Side-chain swaps in a nanobody against a C40 family peptidase

The starting nanobody sat on a C40 family peptidase from Pseudomonadota, with all three of its CDR loops gathered around the end of one helix and the loop that follows. Every structure and outcome here was computed, and none was measured.

Target sequence: MPQAIPDWAADFVGLPFRVGGRDRSGLDCWGLLVVVLQERFGLDVPVFDGIDFAGDRDRGSIAQFMAEHMDNWIEVPVGQEQPGDGILLRMMGHPVHVGVVVARGWMLHIEQGIDACLERYDGPQWRRRVIGFYRYYVG

Starting nanobody: QVQLVESGGGLVQAEGSLRLSCLVSGDTDSSNAKGWYRQAPGKQREFVARIIWDDSTEYADSVRGRFTISKDNSKKTLYLQMGSLQPEDTAVYYCRLYAWGSYWGQGTQVTVSS

The two are predicted to dock like this:
């Protein structure tokens, strides 16, 4: 069932947002990506401690930081994304938001003011904001 | 409290076989990824094998085709079946549970004599 959301995705729903958060007491968007990929896919994605992905006035600098540190990520063509792929999304004109694909058309993500949740990345709210899909590899 | 206990290590002749077990105790989720790592004297700990939420497996190139990772969720046990063992496989083998920063066992010694 390539379109089914895996049962474990629900384990992350409702986790709270925290600026720079990297554990279950609070996560930002990158933190959620890291814990999902580590816990369910066994991928030790870089944590980037000290980087605030919540976005304040420095969204352009955050986007550049992400571009400079994506060495182990391969861009995946639209329609070839799979569970465990990262999804990069535009916010306020910058590619500063990330989520993780859990099923075709579905992502887990978190942002300030919203607990971790499942959303359609191909629905009206997000489809025009998707920049691309990226797959992590360990070299 | 989560604990991981490895067993099944020992001394074996080259070309021999061993099966390692890792008992995962505590309140854990069977969908967490699990794996085996090893550390030989004077070397850094290295990845050996991993099994993830959909039962997909990954192996280090050095062990592919010789080692098999598996699990039994009803027994909360992770296994590593090691075949065609060589002296270079001599190491302490560690079980890892990929849960909130990872849990590790104490390790079990495997020694392959020539």
């Amino acid at each position: 069932m390539p379109q089914a959301i895996p049962d474990w995705a629900a384990d992350f729903v409702g986790l709270p947002f925290r600026v720079g958060g990297r554990d279950r007491s609070g996560l930002d968007c990158w933190g959620l990506l890291v814990v999902v990929l580590q816990e369910r896919f066994g991928l030790d994605v870089p944590v980037f401690d000290g980087i605030d992905f919540a976005g304040d006035r420095d969204r352009g600098s955050i986007a550049q930081f992400m571009a400079e540190h994506m060495d182990n990520w391969i861009e995946v063509p639209v329609g070839q994304e799979q569970p465990g792929d990262g999804i990069l999304l535009r916010m306020m004109g910058h590619p500063v938001h990330v989520g993780v694909v859990v099923a075709r058309g579905w992502m887990l993500h978190i942002e300030q003011g919203i607990d971790a949740c499942l959303e359609r990345y191909d629905g009206p709210q997000w489809r025009r904001r998707v920049i691309g899909f990226y797959r992590y590899y360990v070299g | 409290q989560v604990q991981l206990v490895e067993s099944g290590g020992g001394l074996v002749q080259a070309e021999g076989s061993l099966r390692l077990s890792c008992l995962v105790s505590g309140d854990t989720d069977s969908s967490n990824a699990k794996g085996w790592y090893r550390q030989a004297p004077g070397k850094q700990r290295e990845f050996v094998a991993r099994i993830i939420w959909d039962d997909s497996t990954e192996y280090a190139d050095s062990v592919r085709g010789r080692f098999t990772i598996s699990k039994d969720n009803s027994k909360k046990t992770l296994y590593l079946q090691m075949g065609s063992l060589q002296p270079e496989d001599t190491a302490v083998y560690y079980c890892r549970l990929y849960a909130w920063g990872s849990y590790w066992g104490q390790g079990t010694q495997v020694t392959v004599s020539s």

Numbering runs sequentially along each chain rather than by an antibody scheme. In the nanobody's CDR1, D29 and S31 engaged target R40, and A33 met the backbone of target E39. In CDR2, R50 lay against target G42, I52 against F41, and W53 across P6, W8, R40 and F41. In CDR3, R96 formed a salt bridge with target D44, Y98 covered Q38 and G42, and W100 reached D23, R24 and E39.

Each candidate carried one swap in the nanobody and was compared with the baseline, the best design up to that point.

1. A99S added a hydroxyl to a CDR3 alanine that only grazed target E39. Computed binding went up, and this candidate became the baseline. The serine still just brushed E39. A small polar group may suit the neighborhood of a carboxylate, but the contacts did not explain the gain.

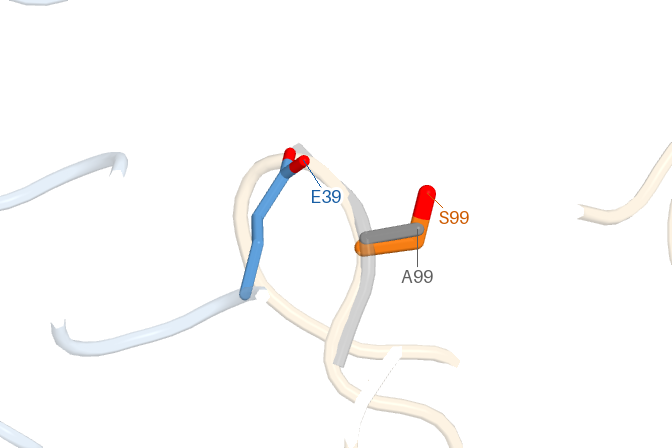
A99S beside target E39, with the old side chain gray, the new one orange and target residues blue. These views use one predicted model apiece and draw its polar contacts as dashes; some don't hold up in repeat predictions, and the text doesn't count them.

2. S31Y put an aromatic ring in place of a CDR1 serine that rested on target W8 and hydrogen-bonded to R40. The result was a large predicted loss. The complex could not be modelled with confidence, perhaps because tyrosine needed more room than those two residues left.

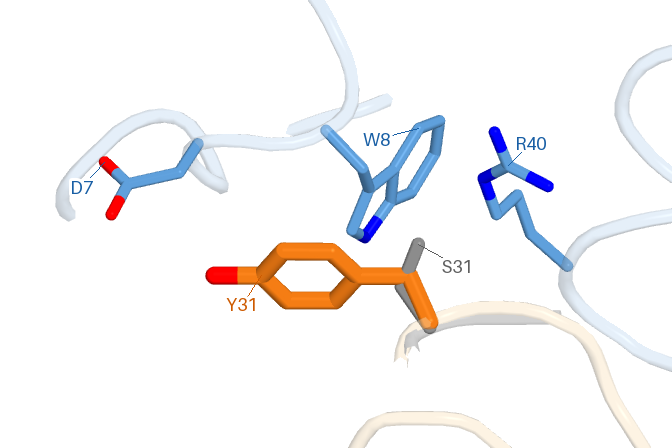
S31Y laid onto the baseline pose, with target D7, W8 and R40.

3. W53Y changed the CDR2 tryptophan that spanned target P6, W8, R40 and F41. Computed binding fell sharply. Tyrosine kept three of those partners but no longer reached P6, and nanobody S31 came off W8. The broad indole probably covered this largely nonpolar patch better than a single ring could.

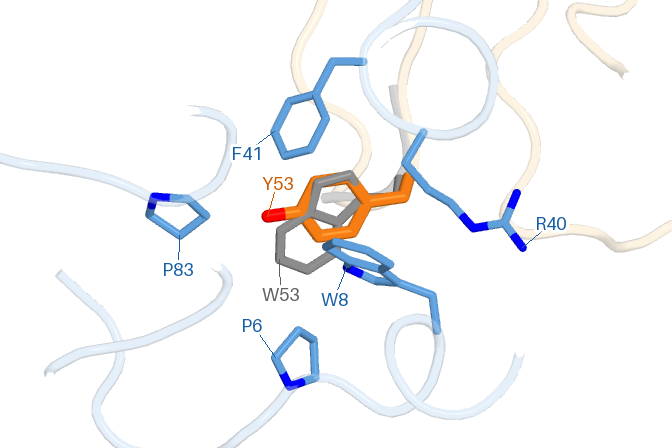
W53Y with target P6, W8, R40, F41 and P83.

4. Y98R replaced the CDR3 ring lying over target Q38 and G42 with a long, charged side chain. A large predicted loss followed, and no reliable pose emerged. Glycine leaves its backbone exposed for a flat ring to rest on, and flexible arginine was probably a poor substitute, even with acidic residues nearby.

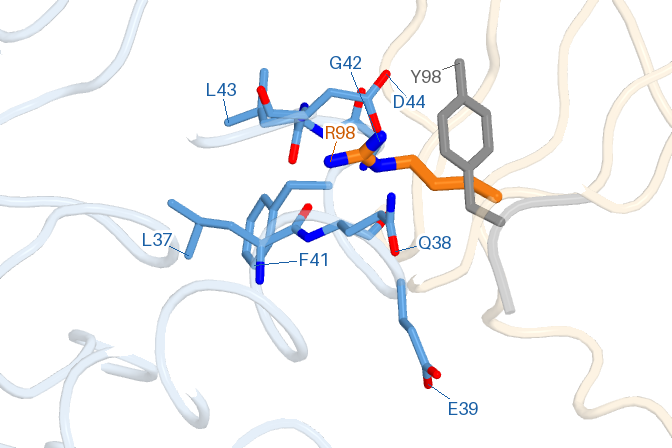
Y98R laid onto the baseline pose, with the target stretch from L37 to D44.

5. S99T added a methyl to the CDR3 serine at the fringe of target E39. Computed binding went down, so serine stayed. Threonine lightly touched both Q38 and E39, while nanobody W100 lost its packing on target R24. Branching close to the backbone may have nudged the loop out of position.

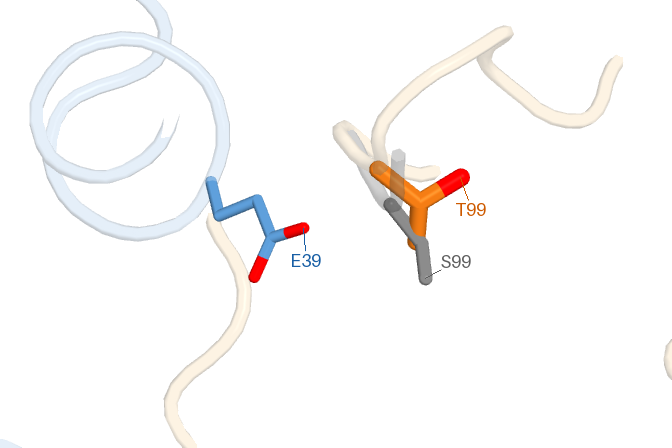
S99T beside target E39.

6. I52D placed a carboxylate where a CDR2 isoleucine had packed against target F41. The predicted loss was large, and the binding pose became uncertain. Aspartate would likely have to shed water to sit against the phenyl ring, with little hydrophobic contact in return.

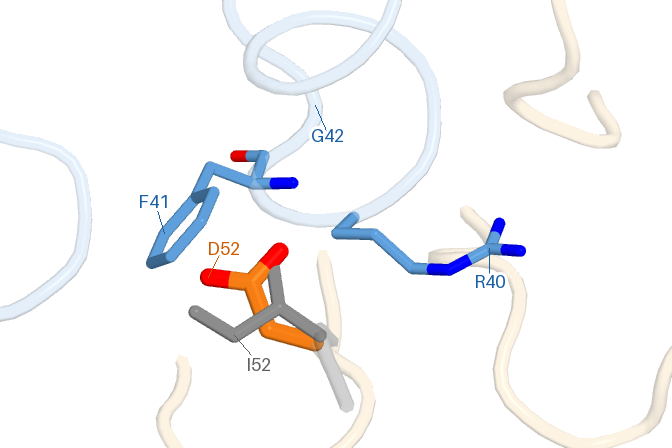
I52D laid onto the baseline pose, with target R40, F41 and G42.

7. W100G removed a CDR3 side chain that lay against target D23, R24, V35 and E39; the residue also hydrogen-bonded to E39 through both side chain and backbone. This gave a predicted gain, and the baseline now carried S99 and G100. Only the backbone bond to E39 survived at this position. The tryptophan may have cost more in strain, or in burial of charged groups, than its contacts repaid, while glycine may have let the loop settle more comfortably.

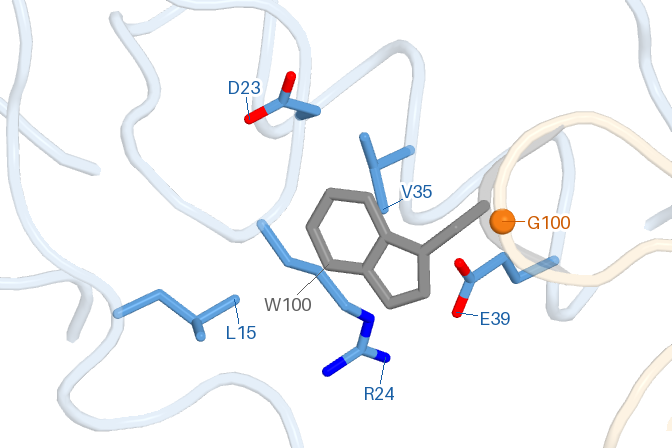
W100G with target L15, D23, R24, V35 and E39.

8. S102V put a branched, nonpolar residue in place of a CDR3 serine that skimmed target Q38. Computed binding dropped steeply. Valine found no lasting partner, and nanobody G101 lost its backbone hydrogen bond to Q38. New packing by nanobody A33 on target R40 and F41, and by Y98 on E39, did not compensate, suggesting a shift to a poorer fit.

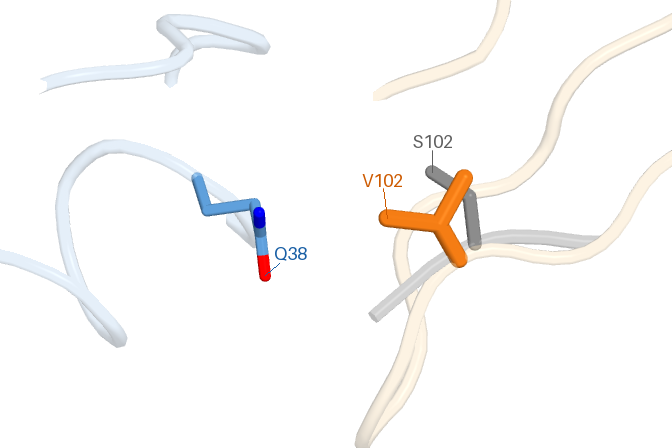
S102V near target Q38.

9. G101L added a side chain to the CDR3 glycine whose backbone hydrogen-bonded to target Q38. The candidate showed a predicted loss. That bond disappeared and leucine made no consistent contact, so the loop probably relied on glycine's small size or conformational freedom to approach Q38.

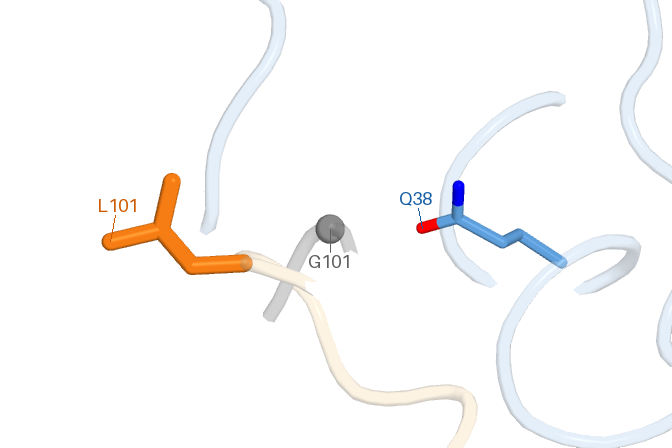
G101L near target Q38.

10. S102I exchanged the serine at the edge of target Q38 for isoleucine. Computed binding went down heavily. The changes seen with valine recurred, including loss of the G101 bond to Q38, and nanobody D29 and S31 also lost their polar links to target R40. Both β-branched residues seemed to disturb the loop while offering no steady contact themselves.

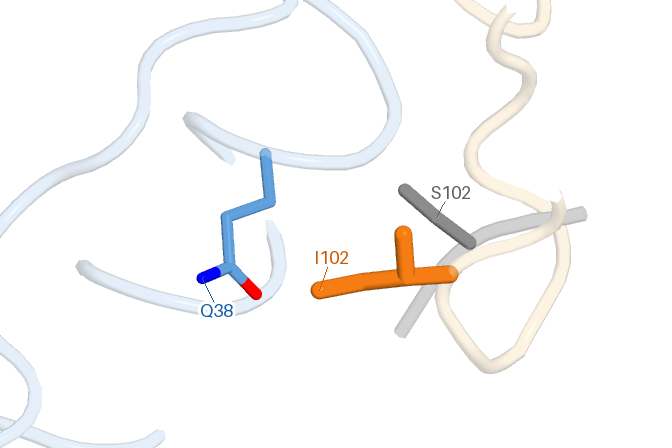
S102I near target Q38.

11. Y98L substituted an aliphatic side chain for the ring over target Q38 and G42. It brought a large predicted loss. Leucine held on to Q38 but left G42, and the bond from nanobody G101 to Q38 broke. Together with the arginine result, this suggested that the site needed tyrosine's flat shape, which neither length nor hydrophobicity replaced.

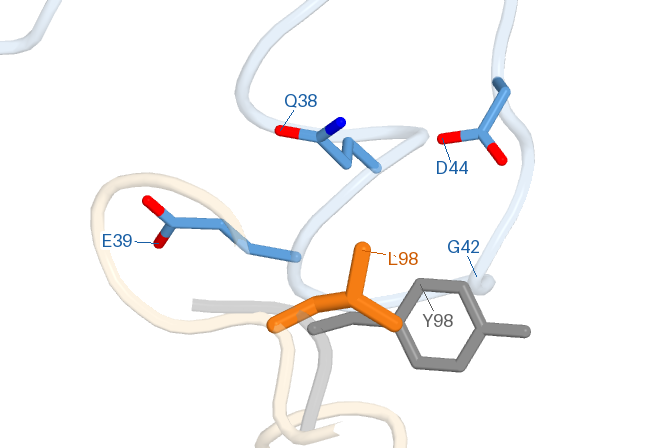
Y98L with target Q38, E39, G42 and D44.

12. A33L enlarged the CDR1 alanine that shared a backbone-to-backbone hydrogen bond with target E39. Computed binding went far down, with no dependable placement of the nanobody. Such a bond draws two main chains close, probably leaving too little space for leucine.

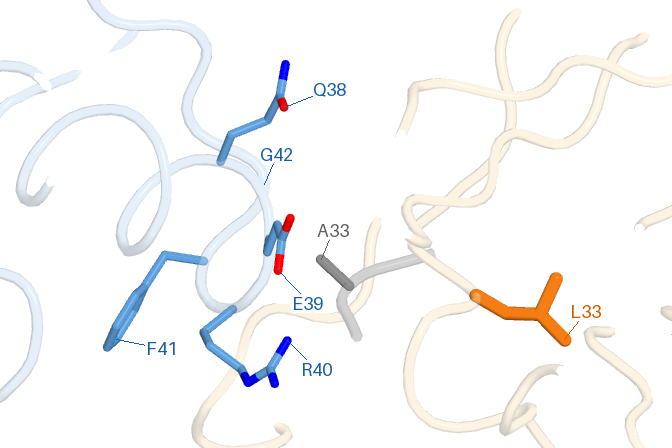
A33L laid onto the baseline pose, with target Q38 through G42.

13. D29W replaced a CDR1 aspartate that formed a salt bridge with target R40 but also sat near the like-charged D11. Computed binding was essentially unchanged, and the baseline stood. Tryptophan made no stable contact, nanobody S31 traded its hydrogen bond to R40 for packing, and Y98 gained contact with target E39. Losing the salt bridge may have been offset by relief from the D11 repulsion.

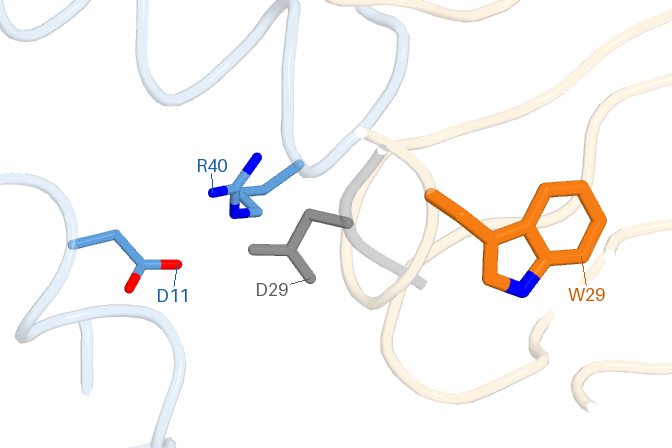
D29W with target D11 and R40.

14. W53F put a phenyl ring where the indole covered target P6, W8, R40 and F41. The outcome was a predicted loss, though milder than with tyrosine. Again P6 was out of reach and nanobody S31 left W8, this time packing on R40. Both smaller rings pointed to the value of tryptophan's span; tyrosine may have paid extra for bringing a hydroxyl to the patch.

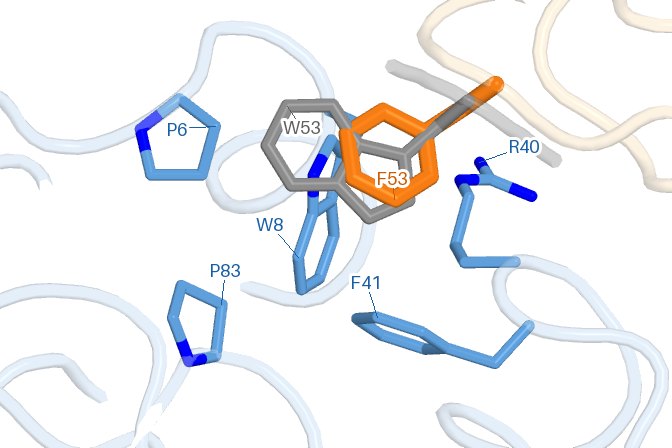
W53F with target P6, W8, R40, F41 and P83.

15. R50P changed the CDR2 arginine that packed on target G42 and hydrogen-bonded to its backbone. Computed binding declined greatly. Proline, which cannot donate that bond and may distort the strand, only grazed F41 and G42. Nanobody N32, Y37 and F47 picked up contacts with target R40, D44 and V138 respectively, but S31 and G101 lost their hydrogen bonds, as though the nanobody had shifted.

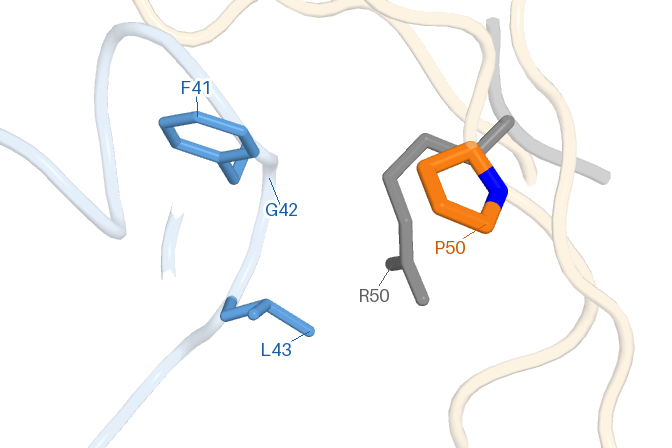
R50P with target F41, G42 and L43.

16. A33N introduced an amide side chain at the alanine paired with the backbone of target E39. The predicted loss was severe, and the pose was again unresolved. Since polar asparagine fared like nonpolar leucine, size was the likelier obstacle.

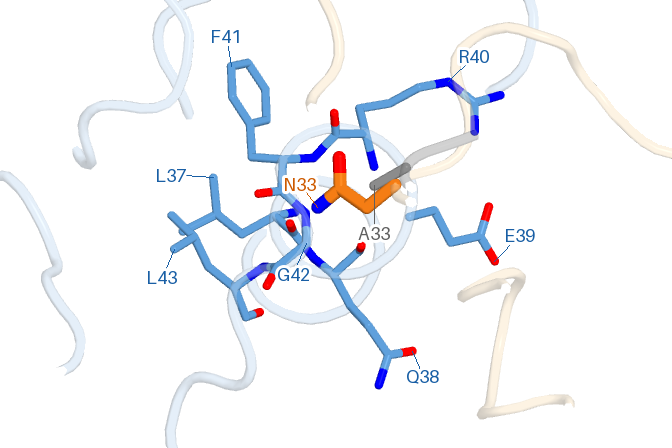
A33N laid onto the baseline pose, with target L37 through L43.

17. N32D put a charge on a CDR1 asparagine in slight contact with target E39 and R40. Computed binding held about level, and the swap was not kept. Aspartate gained a salt bridge with R40 but sat close to acidic E39, and the two effects may have cancelled. Nanobody S31 also exchanged its hydrogen bond to R40 for packing, while R50 gained a bond to the backbone of target F41.

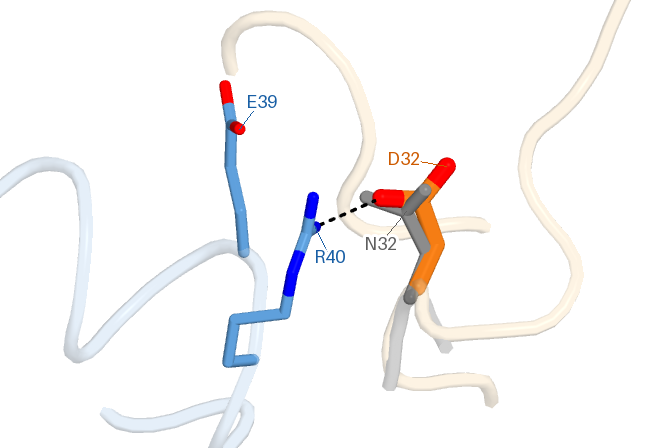
N32D with target E39 and R40.

The best design overall carried A99S and W100G. It showed a large predicted gain over the start, and its interface was modelled with confidence.

Final nanobody: QVQLVESGGGLVQAEGSLRLSCLVSGDTDSSNAKGWYRQAPGKQREFVARIIWDDSTEYADSVRGRFTISKDNSKKTLYLQMGSLQPEDTAVYYCRLYSGGSYWGQGTQVTVSS

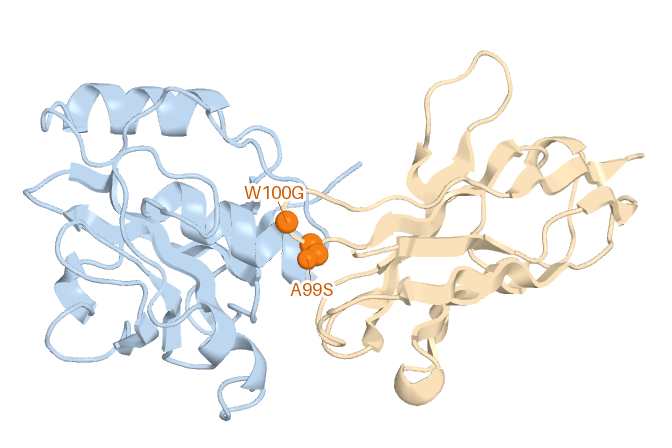
The final complex, with the target pale blue, the nanobody pale orange and the changed positions as orange spheres.

The predictions favored a binder that hugged target Q38 through G42 and covered the adjoining patch of P6, W8 and F41. On the nanobody, that meant a broad tryptophan at 53, a hydrophobic isoleucine at 52, a flat tyrosine at 98, and arginine at 50 to reach the backbone of target G42. Nanobody R96 kept its salt bridge to target D44, though it was never varied.

Elsewhere they favored small residues: serine at 31, 99 and 102, alanine at 33, and glycine at 100 and 101, with the main chain at 33, 100 and 101 hydrogen-bonding to target E39 and Q38. Positions 29 and 32 were more forgiving, and a salt bridge to target R40 offered no clear predicted advantage when it came with an acidic neighbor. The changes to avoid, by these predictions, were added bulk at 31, 33, 100 or 101, β-branching at 99 or 102, a carboxylate at 52, proline at 50, a smaller ring at 53, and loss of the ring at 98.